The target is UPF0125 protein GL2_20610, from Gammaproteobacteria.

Target sequence: MTEDKMISVEVVYALPHEQRLMRLLVKQGTTAREALIRSGIPEEYPEVDPDSAKMGIFAQPFGSKGLPPAENYQLQPGDRVEVYRPLIADPKEARKQRAEKAKRLAEKKKDAEGP

Starting minibinder: SEEEIKKELIELIAEILVKNPIQPKEEIIELIKELAKENFPEEEQKSLGFNKFLNKFERLGPKESLGSKVLSFEEAVEEIEKIFQ

The two are predicted to dock like this:
Amino acid sequence: MTEDKMISVEVVYALPHEQRLMRLLVKQGTTAREALIRSGIPEEYPEVDPDSAKMGIFAQPFGSKGLPPAENYQLQPGDRVEVYRPLIADPKEARKQRAEKAKRLAEKKKDAEGP
Amino acid sequence: SEEEIKKELIELIAEILVKNPIQPKEEIIELIKELAKENFPEEEQKSLGFNKFLNKFERLGPKESLGSKVLSFEEAVEEIEKIFQ
């Protein structure tokens, strides 16, 4: 028998050094996509498209490896829905450190007396 | 030194985690692999036990996943060092 039972869920969206975690009470049967829409995250972060944002749970995207799409995943009590951003693949600081070290080693070899 | 190269690898991984909080585990692992391949010769990866690190990282549970946390750089380094042990 279906009733208007409310369940507690979370929706999380994070930027470097910052996290936006929304705790929601939603009706039993609410989907992960509906929770994103109700979270207010798309209003706060316009880059999050409420209809198409990539989402998941347990570090796994919806629609993969046995998970239904976000539009069909019915939330369970305590679920924490994840809203994903495009990956940032720029390890600028690590590359800088390796470049500086290589530069010091080259300078040290120049200072060494030749054969 | 091997210790300095390991620190550099740990710091690369830490930077990736700090810049990409809350990501699918598989995508974080692939990004770590790609950037390590670009920045560390295969011989360095082998000597540092990079594959062992990746296996441990992949086996972390959802609550322990470093890609599901917002960490400072120093916190990320500490967590990554634990996995290398």
């Amino acid at each position: 028998m279906t009733e208007d039972k409310m369940i507690s869920v979370e929706v999380v969206y994070a930027l470097p050094h910052e996290q936006r975690l929304m705790r929601l009470l939603v009706k039993q049967g609410t989907t992960a996509r509906e929770a994103l829409i109700r979270s207010g995250i798309p209003e706060e972060y316009p880059e999050v498209d409420p209809d198409s944002a990539k989402m998941g749970i347990f570090a796994q995207p919806f629609g993969s490896k046995g998970l239904p799409p976000a539009e069909n995943y019915q939330l369970q009590p305590g679920d924490r829905v994840e809203v994903y951003r495009p990956l940032i693949a720029d390890p600028k600081e690590a590359r800088k450190q390796r470049a500086e070290k290589a530069k010091r080693l080259a300078e040290k070899k120049k200072d060494a007396e030749g054969p | 030194s091997e210790e300095e190269i390991k620190k550099e690898l740990i710091e690369l991984i830490a930077e990736i985690l700090v810049k990409n909080p809350i990501q699918p585990k598989e995508e974080i692992i692939e990004l770590i692999k790609e950037l390590a391949k670009e920045n560390f010769p295969e011989e360095e990866q082998k000597s540092l036990g990079f594959n062992k690190f990746l296996n441990k990282f992949e086996r972390l549970g959802p609550k322990e996943s470093l890609g599901s946390k917002v960490l400072s750089f120093e916190e990320a380094v500490e967590e990554i060092e634990k996995i290398f042990q």

Every structure and every effect on binding described here is a computed prediction rather than a measurement.

## Mutant 1

The predicted consequence of I22M/L35R/S68W is weaker binding than the starting design, which remains the template, meaning the best design so far. Binder I22 rests against target A14, E82 and Y84, whereas methionine meets V12 and A14. Binder R35 trades packing against target P91 for a backbone hydrogen bond and sits near target R98, probably a repulsive neighbor. The tryptophan adds packing, but any benefit is outweighed.

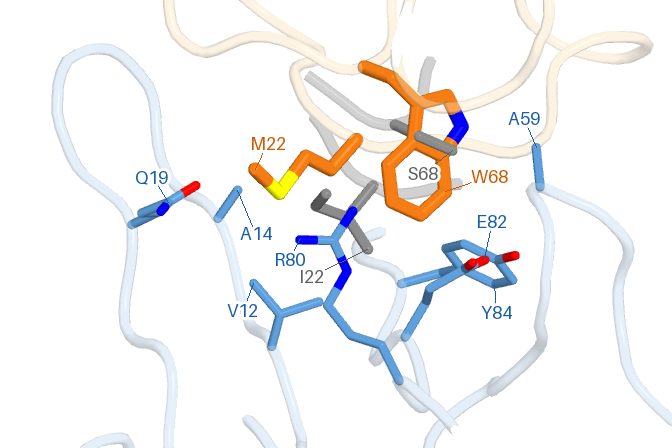
I22M and S68W near target A14, A59, E82 and Y84, with old side chains gray, new ones orange and target residues blue. Only one of the repeated predictions is pictured each time, with dashes for its possible hydrogen bonds; the text goes by what most predictions agree on, which may be fewer bonds.

## Mutant 2

Consider E4Q/P21I/P24L, which is predicted to worsen binding greatly. In the template, binder P21 lies against target A14, L15 and P16, and binder P24 against target P61 and Y84. The mutant cannot be placed reliably. Proline restricts the backbone, so losing both may loosen this loop.

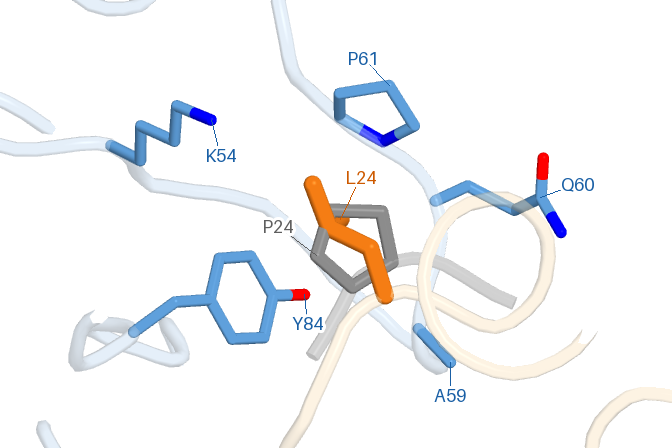
P24L beside target P61 and Y84.

## Mutant 3

Following L12A/E27L/P62A, the modelled complex is less stable. Binder A12 no longer reaches target P91 and A94, and binder L27 exchanges a salt bridge to target K54 for contact with L87. Binder L35 also leaves target P91, so lost nonpolar packing is a plausible cause.

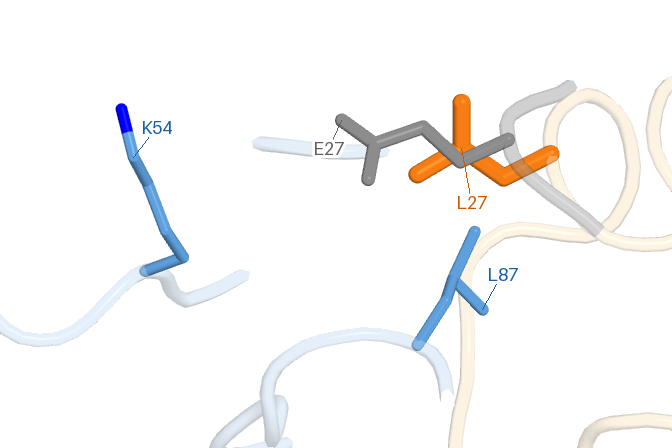
E27L with target K54 and L87.

## Mutant 4

The binder with L17F/E27A is predicted to be a comparable hit to the template. Binder position 17 stays out of the interface. The alanine gives up the salt bridge to target K54, suggesting that this charge pair contributes little. Neither swap is kept.

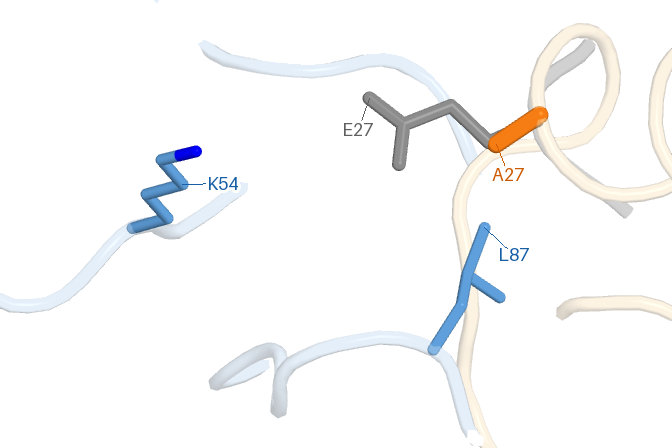
E27A near target K54 and L87.

## Mutant 5

The expected consequence of N20V/N39Q/S68W is much weaker binding. Binder N20 normally nestles against target L87 and I88 and hydrogen-bonds to the latter's backbone, which a valine side chain cannot do. That may matter, but with no reliable pose the three swaps cannot be untangled.

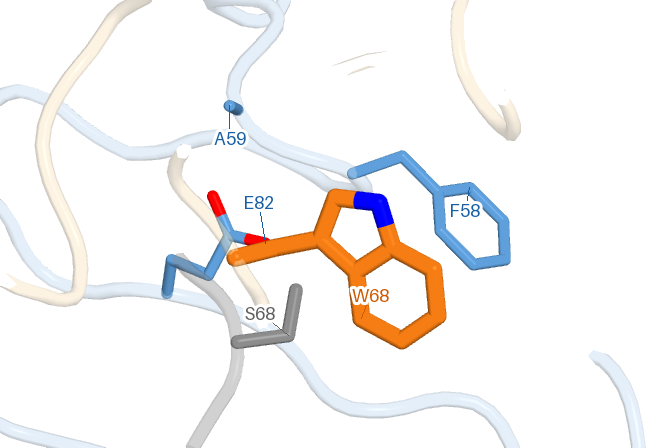
S68W alongside target F58, A59 and E82.

## Mutant 6

Consider K19L/G67A, which improves predicted binding and becomes the template. Binder K19 hydrogen-bonds to the backbone of target D90; leucine instead settles against target I88 and A94, nonpolar partners that seem to suit it. Binder A67 only grazes target A59, though alanine may also stiffen its loop. Either swap could be responsible.

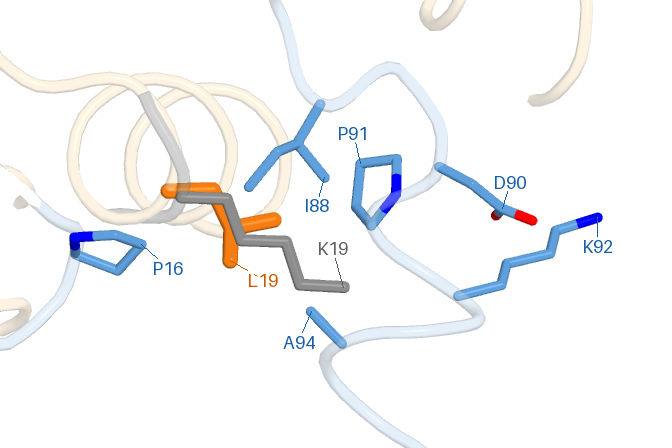
K19L among target I88, D90 and A94.

## Mutant 7

Following I22L/L31K, the complex is predicted to be less stable. In this template binder I22 spans target V12, A14 and E82, while leucine picks up Y13 and lets go of E82. At binder position 31, lysine loses leucine's contact with target A89. Both the altered branching and the new charge may cost something.

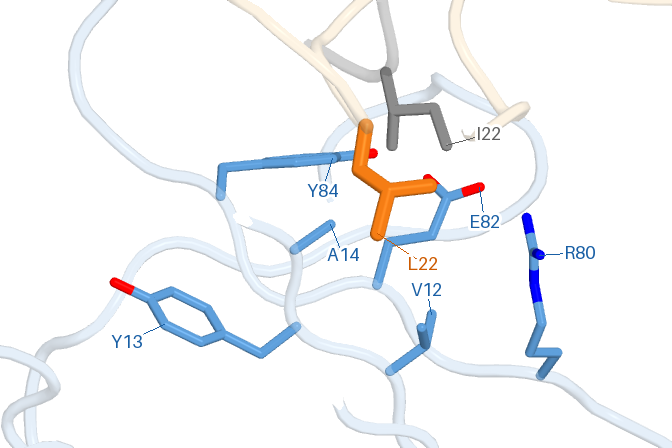
I22L with target V12, Y13, A14 and E82.

## Mutant 8

With E27A/S47K/S65N, the binder is a comparable hit by prediction, and the template stays. The salt bridge to target K54 again disappears without evident harm. Binder K47 makes no lasting contact, and binder N65 merely brushes target F58 and A59.

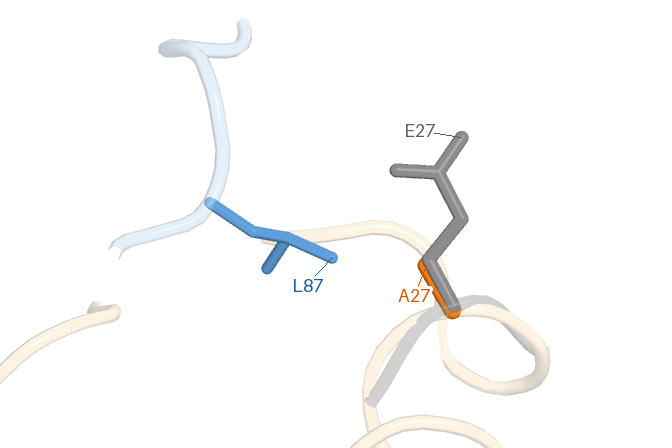
E27A near target L87, with the old binder laid onto the new pose.

## Mutant 9

The computed consequence of L19V/P21L/L35Q is sharply weakened binding. The snug fit of binder P21 against target A14, L15 and P16 gives way to glancing contacts, perhaps the main loss. Binder V19 keeps target I88 but not A94. It and binder Q35 each gain a hydrogen bond, apparently too little to compensate.

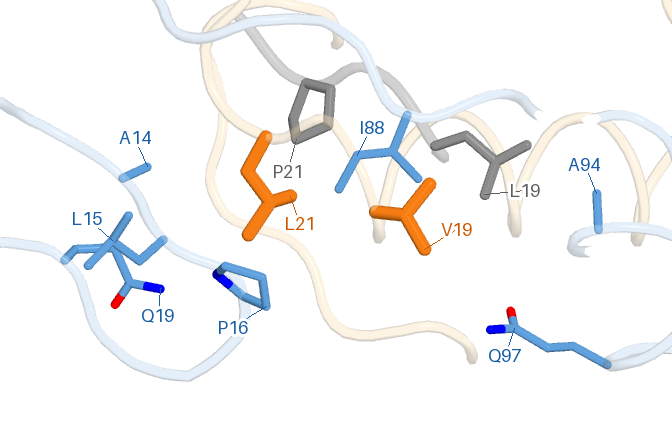
L19V and P21L beside target A14, L15, P16, I88 and A94.

## Mutant 10

Consider L35V/F50L, which leaves predicted binding about the same and is not kept. The shorter valine loses target P91, while binder position 50 remains outside the interface. Binder L31 and S68 gain contacts with target L87 and F58, respectively, which may offset the loss.

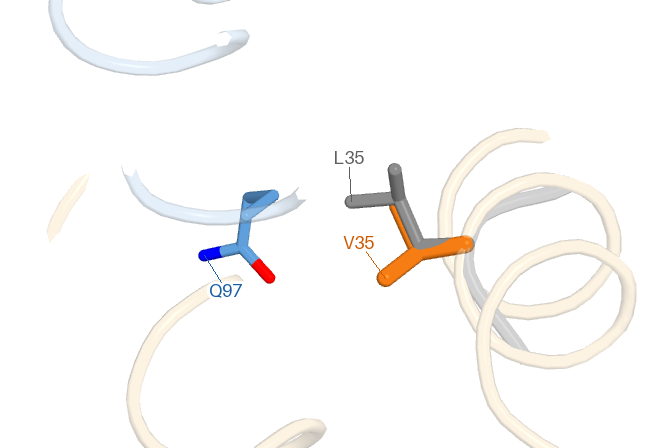
L35V near target Q97, with the old binder overlaid on the new pose.

## Mutant 11

Following S65N/I80V, the modelled complex is about equally stable, so the template stands. Binder N65 adds a hydrogen bond to the backbone of target F58, and binder V80 has no lasting contact. A new hydrogen bond can bring little because both partners must first give up water.

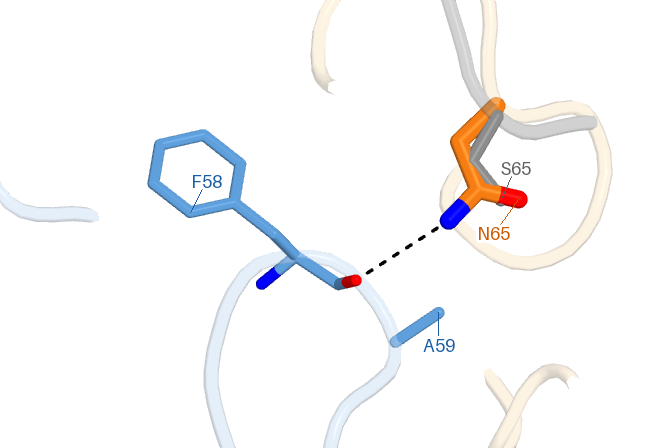
S65N by target F58 and A59, with the old binder superimposed on the new pose.

## Mutant 12

The binder with E15Q/L19F/N20E is a weaker predicted hit than the template. Phenylalanine loses leucine's packing against target I88 and A94. Binder E20 forms a salt bridge with target R85 but drops the hydrogen bond to I88, and the binder shifts. The new charge pair seems a poor substitute for the original fit.

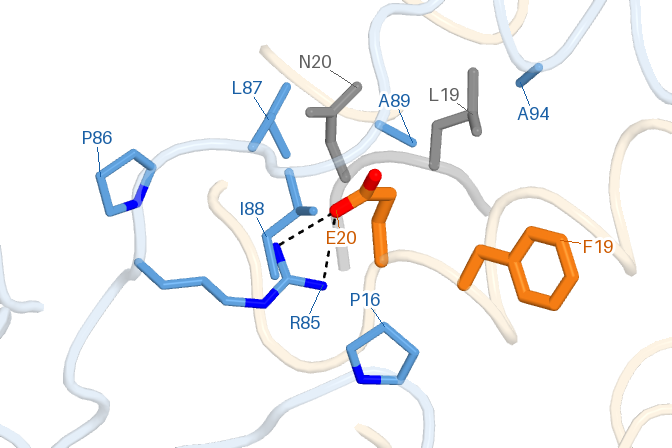
N20E and L19F among target R85, L87, I88 and A94.

## Mutant 13

The predicted consequence of L12A/I22T/V70T is far weaker binding. Binder L12 already lacks a lasting contact in this template. Binder T22, smaller and more polar than isoleucine, keeps target E82 but loses the nonpolar V12 and A14, a likely source of trouble. Binder T70 hydrogen-bonds to target Q19 rather than packing against it, and the pose moves.

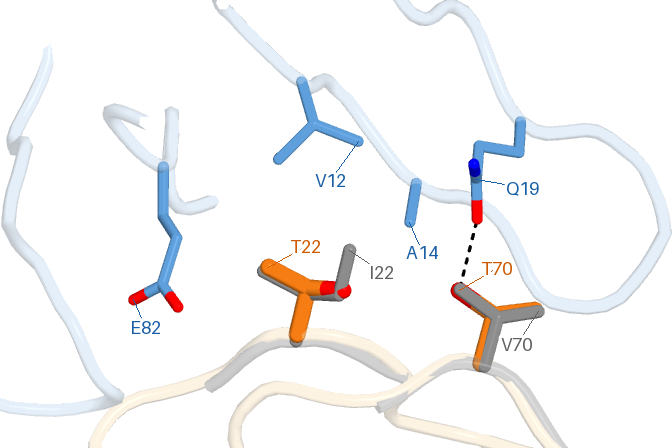
I22T and V70T with target V12, A14, Q19 and E82, the old binder laid onto the new pose.

## Mutant 14

Consider P24R/L31I/K63E, which is expected to worsen binding severely. Arginine still lies against target P61 and Y84, so what is missing may be proline's rigidity. Binder position 31 also switches from target A89 to L87, and binder S68 loses its hydrogen bond to target E82. The contacts alone do not clearly explain so large a drop.

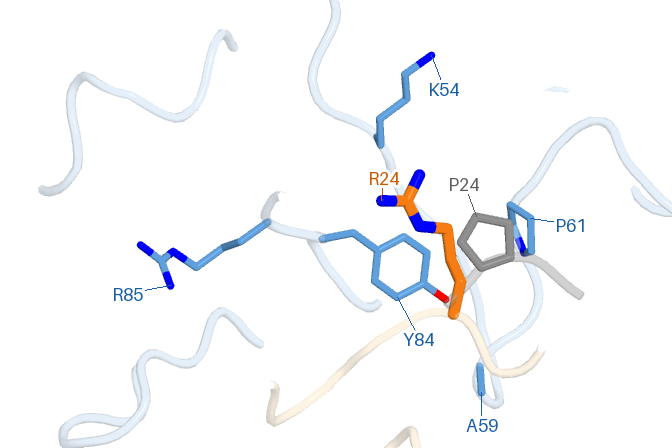
P24R next to target P61 and Y84.

## Mutant 15

Following E15A/I22V/E27F, the computed complex is less stable. Valine, one carbon short of isoleucine, holds target A14 and E82 but misses V12, again suggesting that binder position 22 needs an exact fit. The alanine removes only a faint contact, and the phenylalanine trades the salt bridge to target K54 for packing against L87.

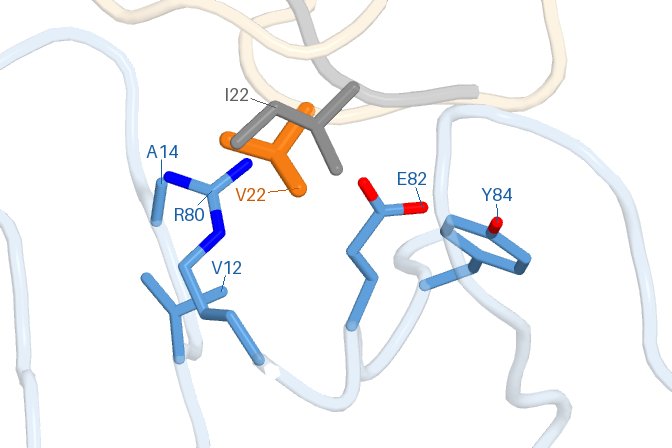
I22V facing target V12, A14 and E82.

## Mutant 16

With P21R/L31F, the binder is predicted to be a weaker hit. Arginine hydrogen-bonds to target Q19 and the backbone of L15, P16 and E18, while phenylalanine covers both target L87 and A89. These gains may not repay the loss of proline's stiffness and its packing against target A14 and L15.

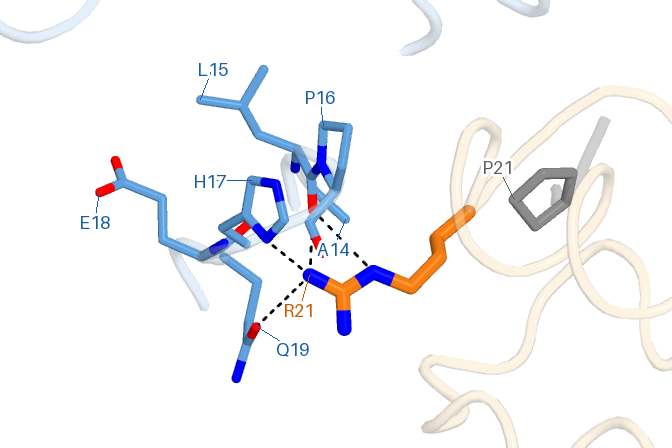
P21R beside target A14, L15, P16, E18 and Q19.

## Mutant 17

The predicted consequence of E26K/K63R/V70A is stronger binding, making this the template. The salt bridges from binder E26 and E27 to target K65 and K54 vanish, binder R63 only skims target F58, and binder A70 touches target Q19 more lightly than valine does. These contacts do not explain the gain.

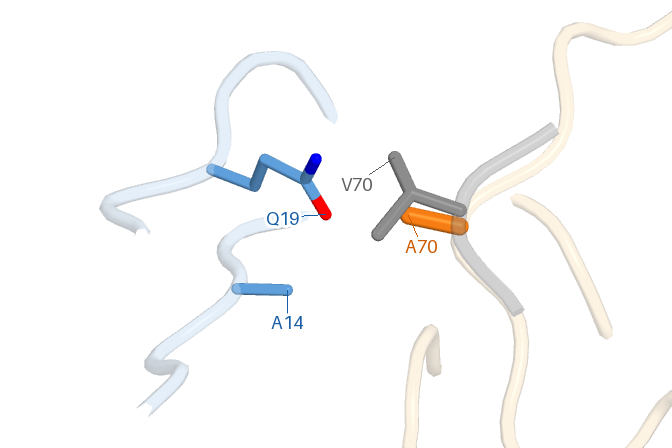
V70A with target A14 and Q19.

## What the target wants

The best design carries K19L/E26K/K63R/G67A/V70A and is predicted to bind far better than the start.

Final sequence: SEEEIKKELIELIAEILVLNPIQPKKEIIELIKELAKENFPEEEQKSLGFNKFLNKFERLGPRESLASKALSFEEAVEEIEKIFQ

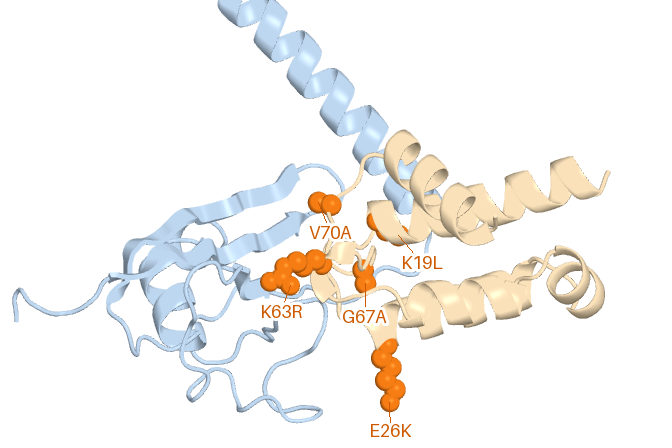
The final complex, with the target pale blue, the binder pale orange and side chains that differ from the start as orange spheres.

The predictions favor an intact binder loop from N20 to P24, although every mutant combines swaps, so single-position preferences are inferences. Binder position 20 appears to want asparagine, which bonds to the backbone of target I88. Prolines suit binder positions 21 and 24, the first against target A14 to P16 and the second against target P61 and Y84. At binder position 22, isoleucine spans target V12, A14 and E82, and mutants carrying methionine, leucine, threonine or valine all fare worse. Binder Q23 and K25 add hydrogen bonds to the backbone of target R85 and A59.

Around that loop, the favored design sets binder leucines 19, 31 and 35 against target I88, A89 and P91. Binder P62 and S68 lean on target F58, with the small, polar serine also bonding to target R80 and E82. The salt bridges to target K54 and K65 look dispensable. The predictions argue against adding positive charge at binder positions 31 and 35 and, most consistently, against giving up the central loop's close fit, even for new hydrogen bonds or charge pairs.